Designing a nanobody against a START-like domain

The nanobody covers a two-part surface on its target, a START-like domain-containing protein from Flavobacteriales. One part is an acidic loop running into a helix, and the other is a neighboring patch rich in aromatic side chains. All structures and outcomes here are computed, so every statement about binding is a prediction, not a measurement.

Target sequence: MAEKQKFHIEYLLKASPEMLYQYVSTPSGLAEWFADSVQSKGNLFTFTWAGSEEKATLIARRRDSLVRFRWEADENDKYFFEIKVEQDELTGDVSLVVTDFAYPEETSDARQLWDNSVTNLRKVIGA

Starting nanobody: EVQLVESGGGLVQAGGSLRLSCAASGFTVSNAITYWYRQAPGKEREWVAAITSSGETFYADSVKGRFTISRDNSKNTVYLQMNSLKPEDTAVYYCNVRIFEYPGTYDEYWGQGTQVTVSS

This is the structural model for those sequences.
């Protein structure tokens, strides 16, 4: 069996880093673009899409910068997904940097899912 | 109501060719990743080939250059063209799809399988 490979996607967004961090780090923020509903209890987040629940643990966070989650299905493995807010010191450009893992055969579809979700985020923030 | 129906298996002599079909219903094949797997008697099921939703193809080393996966969106069907068949290709071949609608999850479906027997 092949192992999942790490990949990165960068999205330039017209929003402040502090605003973007709220959308990626809170249940209410994530429910605006990422999932139909989101609940948390401590570090355990429950995401709901079309009535189906998927659980992930927040395994790392840095205020105004990043959140890192591990899906319940990956609990005994090294895989995670991470959403990082970056601002370029020279240009002031703000970006959302996604790190995720997928099998090589599935990476294109995984990227498309992120593209779709970030399209929703752009609509919510007016960008 | 998702269904996958494999066909095209049979008995063939070594060096011969077969084309397997996986006819899908209940979803659009261009929205899924389609895999072919095979399982020989007494062996674990092994991956053979994949075609992504965008049409990119991947192959196991054991079949590269001999097998070709393809898709006909108008017939909602995925094919596996198997050329230069060897006795070690003898197995039940399964169609499998993964549908990625949401992050962190996928729906998965299997067909019933079709027998391929390659005689020496």
């Amino acid at each position: 069996m092949a192992e999942k490979q790490k990949f990165h996607i960068e999205y330039l967004l017209k929003a402040s880093p502090e605003m973007l961090y709220q959308y990626v780090s809170t249940p209410s923020g994530l429910a605006e673009w990422f999932a139909d509903s989101v609940q948390s209890k401590g570090n355990l987040f429950t995401f709901t899409w079309a009535g189906s629940e998927e659980k992930a643990t927040l395994i790392a966070r840095r205020r105004d910068s990043l959140v890192r989650f591990r899906w319940e299905a990956d609990e005994n493995d090294k895989y995670f997904f991470e959403i990082k807010v970056e601002q370029d010191e020279l240009t002031g450009d703000v970006s959302l940097v996604v790190t995720d893992f997928a099998y090589p055969e599935e990476t294109s579809d995984a990227r498309q899912l992120w593209d779709n979700s970030v399209t929703n985020l752009r609509k919510v923030i007016g960008a | 109501e998702v269904q996958l129906v494999e066909s095209g298996g049979g008995l063939v002599q070594a060096g011969g060719s077969l084309r397997l079909s996986c006819a899908a219903s209940g979803f659009t094949v261009s929205n899924a990743i389609t895999y072919w797997y095979r399982q020989a008697p007494g062996k674990e099921r092994e991956w053979v080939a994949a075609i992504t939703s965008s049409g990119e193809t991947f192959y196991a080393d054991s079949v590269k250059g001999r097998f070709t996966i393809s898709r006909d969106n108008s017939k909602n069907t995925v094919y596996l063209q198997m050329n230069s068949l060897k006795p070690e290709d003898t197995a039940v071949y399964y169609c499998n799809v993964r549908i990625f609608e949401y992050p962190g999850t996928y729906d998965e479906y299997w067909g019933q399988g079709t027998q391929v027997t390659v005689s020496s």

Numbering runs sequentially along each chain and follows no antibody scheme. The nanobody's three binding loops, CDR1, CDR2 and CDR3, all meet the acidic stretch, and CDR3 also reaches the aromatic patch. Each mutant is made from and compared with the best design so far, called the working design.

What does F100P/Y102I do to CDR3? Binder F100 rests against target E106, D109 and L113, and binder Y102 against target W49 and A50. The mutant comes out far behind in the prediction, with no reliable bound arrangement. Losing two aromatic rings probably strips away packing, and proline may also bend the loop.

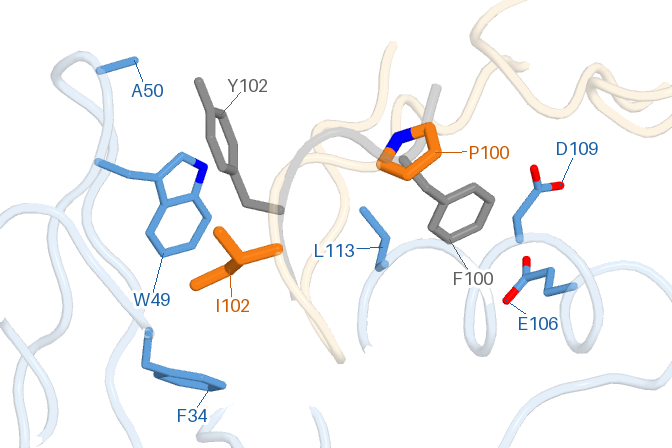
F100P/Y102I near target W49, A50, E106, D109 and L113, with old side chains gray, new ones orange and target residues blue. Only one of the repeated predictions is pictured each time, with dashes for its possible hydrogen bonds; only those that persist from model to model count as bonds in the text.

How does A50L/R98L fare? Binder A50 in CDR2 touches target E105, while binder R98 in CDR3 forms a salt bridge with target E106. In the prediction, this pair falls far behind, and its placement on the target is uncertain. Leucine cannot supply arginine's positive charge and may crowd the space alanine occupies, so either replacement could be responsible.

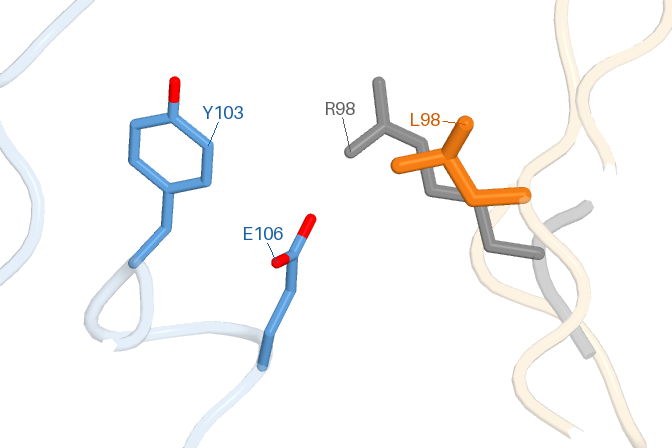
R98L beside target Y103 and E106.

What about F58N/R98H? Binder F58 in CDR2 lies against target P104 and E105, and binder R98 pairs with target E106. This mutant also comes out far behind, without a dependable model of the complex. Histidine is shorter than arginine and mostly uncharged, so the salt bridge is probably lost, along with the broad surface of the phenylalanine.

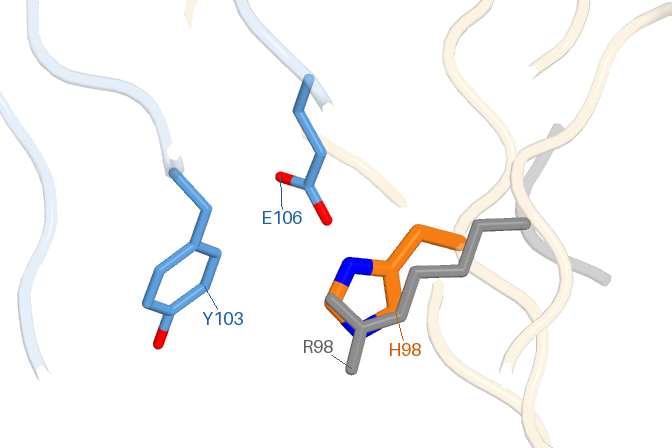
R98H beside target Y103 and E106.

What happens with Y102M alone? The binder's tyrosine contacts target W49 and A50. The prediction puts the mutant behind the working design. Methionine still reaches target W49 but gives up target A50, which suggests that a flexible chain covers this patch less fully than a flat ring.

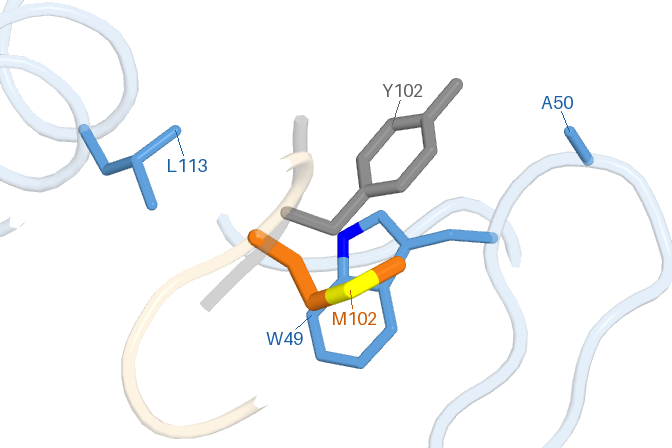
Y102M with target W49, A50 and L113.

Where does I33Y/G104N land? Binder I33 in CDR1 sits against target E106 and D109, and binder G104 in CDR3 just grazes target E54 and W71. It lands far behind in the prediction, and no trustworthy pose emerges. Both replacements add bulk, so crowding is plausible, though neither is tested alone.

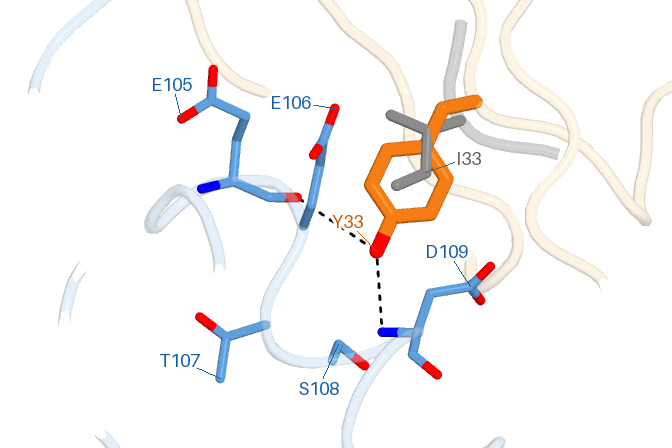
I33Y along the target stretch from E105 to D109.

Does E101T make a difference? Binder E101, in CDR3, makes only glancing contact with target L113. The mutant comes out ahead in the prediction, and E101T enters the working design. Threonine touches that leucine just as lightly, so contacts do not explain the gain. Removing a negative charge near an acidic surface may ease repulsion.

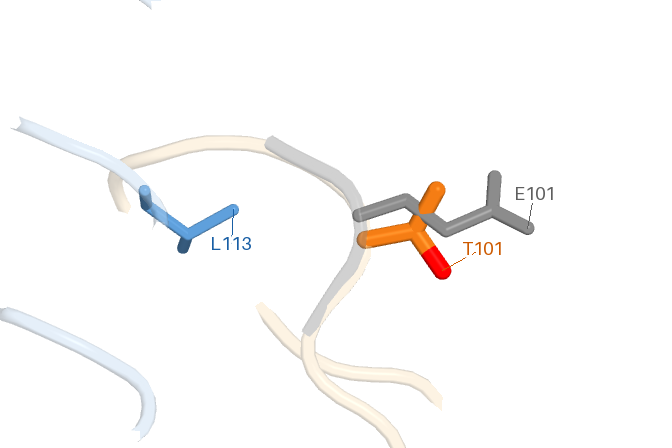
E101T next to target L113.

What follows from Y35P/G104F? Binder Y35 in CDR1 leans on target E105 and hydrogen-bonds to target E106, while binder G104 skims target E54 and W71. The predicted result is far behind the working design, with no settled binding position. Proline cannot make tyrosine's hydrogen bond and may disturb the backbone, and phenylalanine may not fit where glycine does.

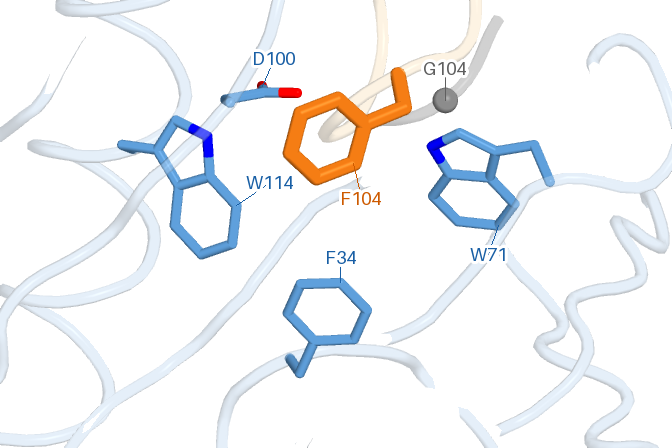
G104F among target F34, W71, D100 and W114.

How do the same positions respond to Y35N/G104Y? Again the binder's tyrosine meets target E105 and E106, and its glycine lies at the edge of target E54 and W71. This mutant comes out far behind too, and cannot be placed with confidence. Asparagine may be too short to reach the target glutamates, while the new ring may crowd CDR3.

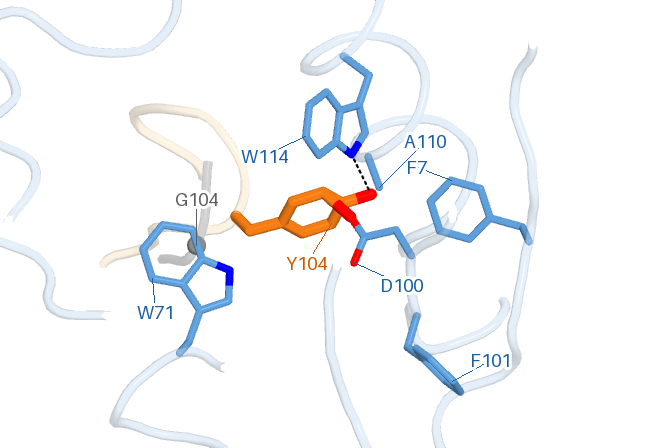
G104Y among target F7, W71, D100, F101, A110 and W114.

What is the effect of S53I/F100E? Binder S53 in CDR2 hydrogen-bonds to target D109, and binder F100 lies over target E106 and D109. The prediction leaves the mutant far behind, with its pose unresolved. Isoleucine has no hydroxyl to donate a hydrogen bond, and glutamate would face two like charges. Both plausibly contribute.

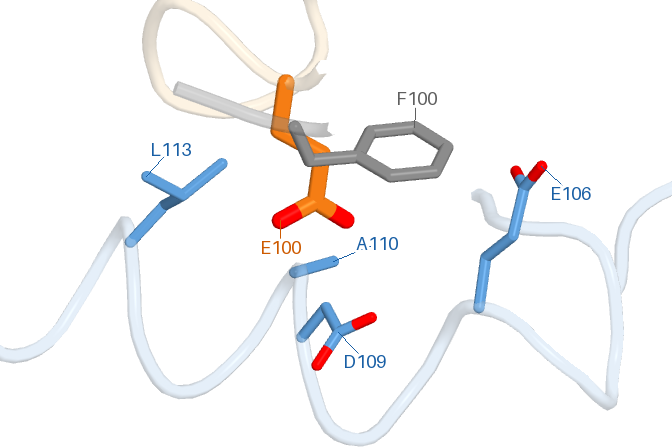
F100E with target E106, D109, A110 and L113.

How does CDR2 take T52G/S54L? Binder T52 presses on target E105, whereas binder S54 has no consistent partner. This pair comes out ahead in the prediction, and both replacements are carried forward. Glycine only brushes target E105, and leucine gains contact with target S108. The benefit could come from that new packing or from extra room and flexibility at binder position 52.

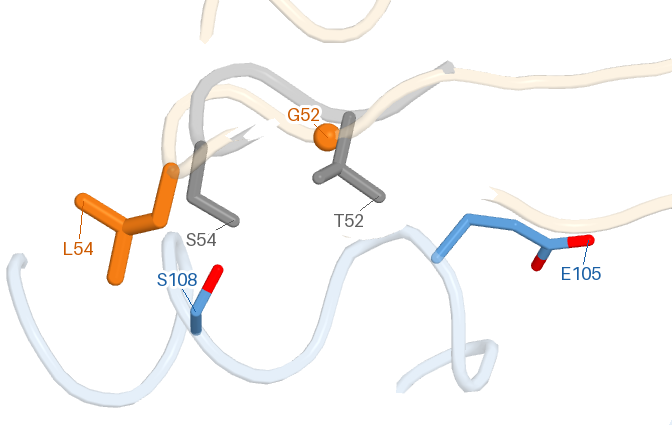
T52G/S54L beside target E105 and S108.

What does F100R bring? The binder's phenylalanine covers the acidic target residues E106 and D109. The mutant comes out far behind in the prediction. Arginine does form a salt bridge with target E106 and touches target L113, but binder L54 loses its contact with target S108. An added charge pair apparently cannot make up for the fit of the ring, perhaps because binder R98 already serves that glutamate.

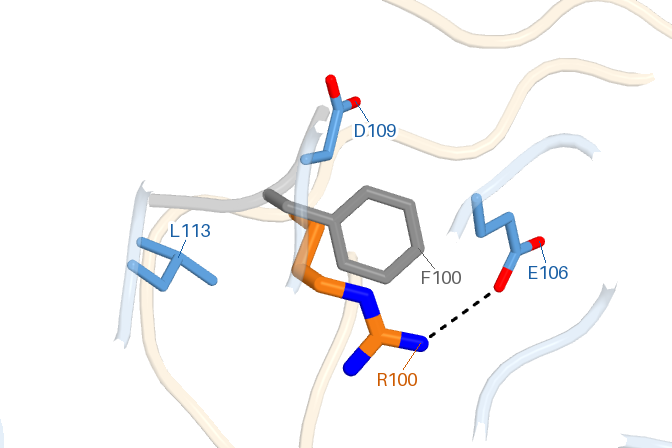
F100R with target E106, D109 and L113.

How does I33V/L54S compare? Binder I33 contacts target E106 and D109, and binder L54, here returning to serine, contacts target S108. The prediction places this mutant ahead, and it becomes the working design, retaining T52G and E101T. Valine settles against target E105 and E106, while serine scarcely reaches target S108. Elsewhere, binder P103 gains contact with target W71, and binder T105 loses its hydrogen bond to target E54. The smaller side chains may let the nanobody seat differently. Their shares cannot be separated, but the leucine contact appears dispensable.

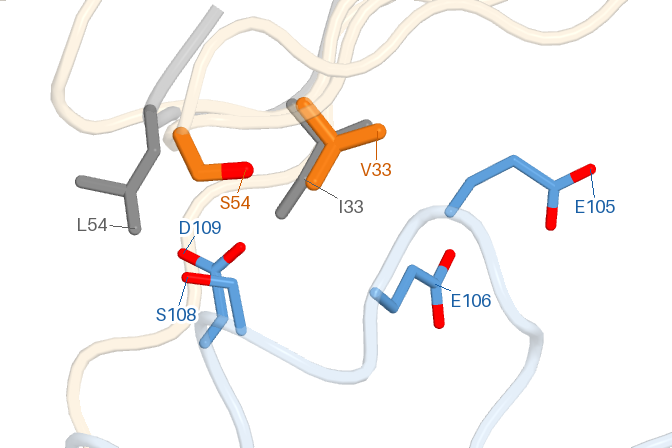
I33V/L54S near target E105, E106, S108 and D109.

What comes of V33I/Y102N? Binder V33 touches target E105 and E106, and binder Y102 touches target W49 and A50. The mutant ends up far behind in the prediction. Isoleucine returns to target E106 and D109, asparagine keeps only target W49, and binder P103 loses target W71. Reduced coverage of the aromatic patch is a likely cost, as with Y102M, though the isoleucine may add to it.

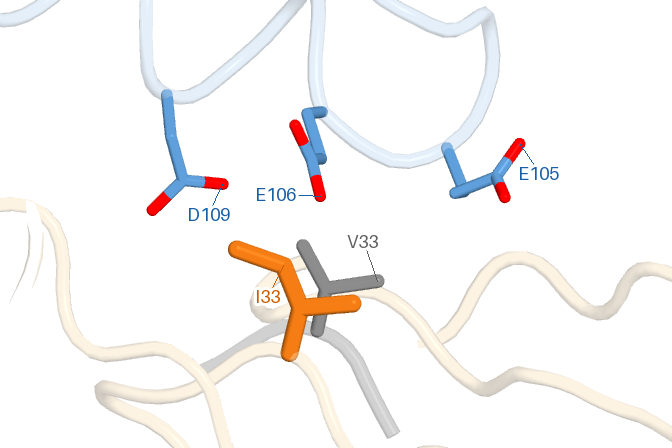
V33I beside target E105, E106 and D109.

Where does Y35F/F100D stand? Binder Y35 now contacts target M1 and E105 and hydrogen-bonds to target E106, while binder F100 rests on target E106 and D109. It stands far behind in the prediction, with no convincing complex. The pair removes a hydrogen-bonding hydroxyl and puts a negative charge beside acidic residues, so the value of the hydroxyl alone remains unknown.

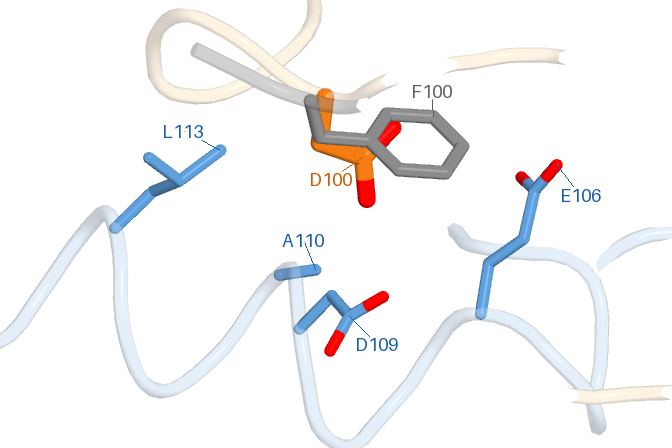
F100D with target E106, D109, A110 and L113.

What does G104L do by itself? The binder's glycine has only marginal contact with target E54 and W71. The mutant comes out behind in the prediction. Leucine packs against both residues and binder S53 gains a hydrogen bond to target S108, but binder T105 loses its packing against target E54. Glycine may allow a loop shape that larger residues disturb, which would also fit the earlier mutants with asparagine, phenylalanine or tyrosine here.

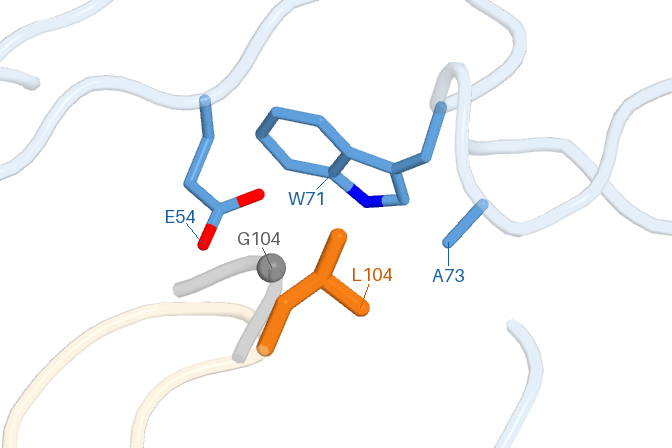
G104L near target E54, W71 and A73.

And S53H? The binder's serine donates a hydrogen bond to target D109. In the prediction, histidine comes out behind. It keeps that bond and adds packing against the same aspartate, so the contacts offer no clear explanation. A small side chain may simply sit more easily against the helix.

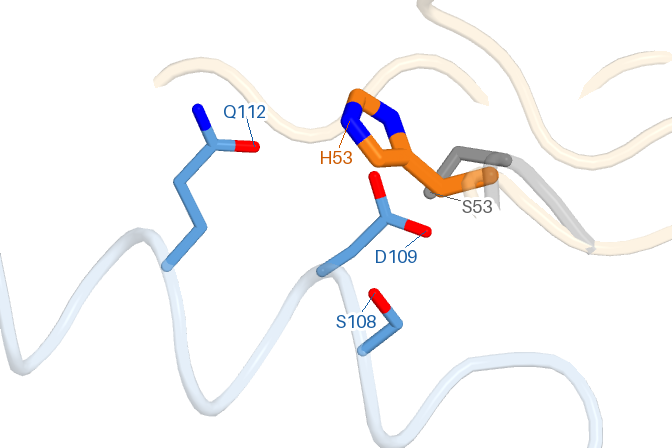
S53H beside target S108, D109 and Q112.

How does V33E turn out? The binder's valine nestles against target E105 and E106. This single replacement comes out far behind in the prediction and yields no reliable pose. Repulsion is the likely cause, since the new glutamate would sit directly against two on the target.

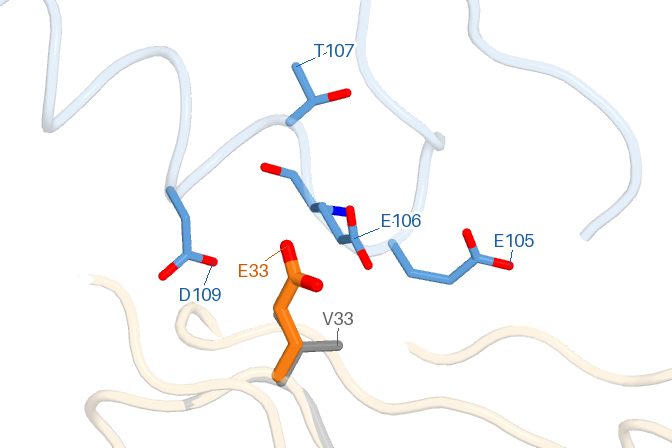
V33E laid onto the working design's pose, near target E105, E106, T107 and D109.

What happens with R98F/F100Y? Binder R98 makes the salt bridge to target E106, and binder F100 lies against target E106 and D109. The prediction puts the mutant far behind, with its binding position undetermined. Loss of the salt bridge is a likely cause, as in the other mutants lacking this arginine, but the added tyrosine hydroxyl may also matter.

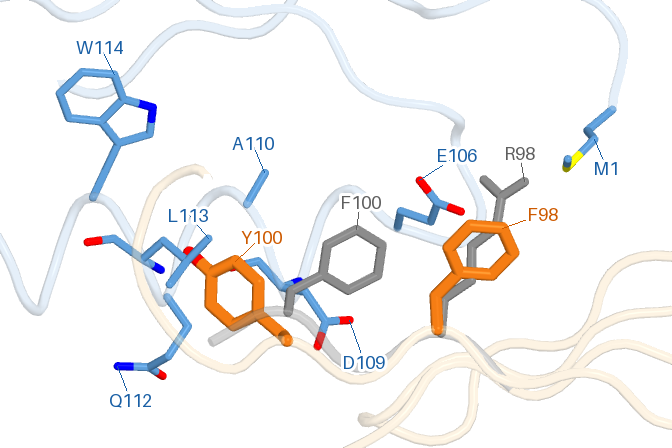
R98F/F100Y laid onto the working design's pose, with target residues including E106, D109 and L113.

The best design overall carries I33V/T52G/E101T and comes out far ahead of the starting nanobody in the prediction, with a confidently modelled interface.

Its sequence: EVQLVESGGGLVQAGGSLRLSCAASGFTVSNAVTYWYRQAPGKEREWVAAIGSSGETFYADSVKGRFTISRDNSKNTVYLQMNSLKPEDTAVYYCNVRIFTYPGTYDEYWGQGTQVTVSS

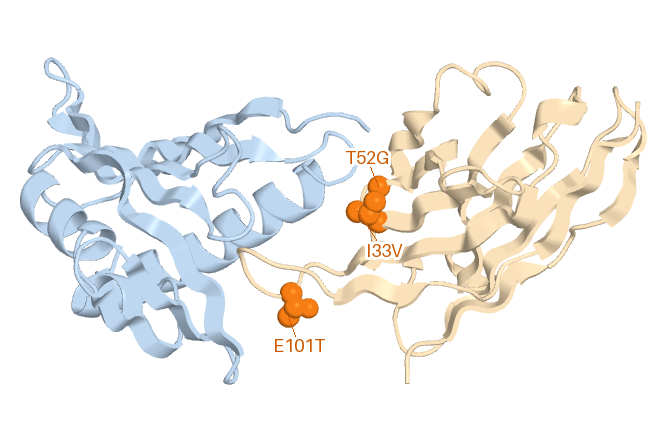
The whole complex, with the target pale blue, the binder pale orange and the I33V/T52G/E101T positions as orange spheres.

What, then, does this target want from a binder? Along the acidic stretch, the predictions favor a positive charge and hydrogen-bond donors surrounded by close nonpolar packing. Binder R98 and Y35 engage target E106, and the small binder S53 bonds to target D109. Binder F100 covers target E106 and D109, binder F58 covers target P104 and E105, and the compact binder V33 and A50 fit against target E105. The case for binder Y35, A50, F58 and R98 rests on modelled contacts and paired replacements only.

On the aromatic patch, the predictions favor a ring at binder position 102 against target W49 and A50, with binder P103 against target F34, W49 and W71, and glycine at binder position 104. They also prefer neutral threonine to glutamate at binder position 101, and accommodate glycine at binder position 52.

They disfavor negative charge facing the acidic stretch, loss of the CDR3 rings or of binder R98, and extra bulk at binder positions 53 and 104. Added contacts alone are a poor guide, since F100R, G104L and S53H each make a new one and still come out behind in the prediction.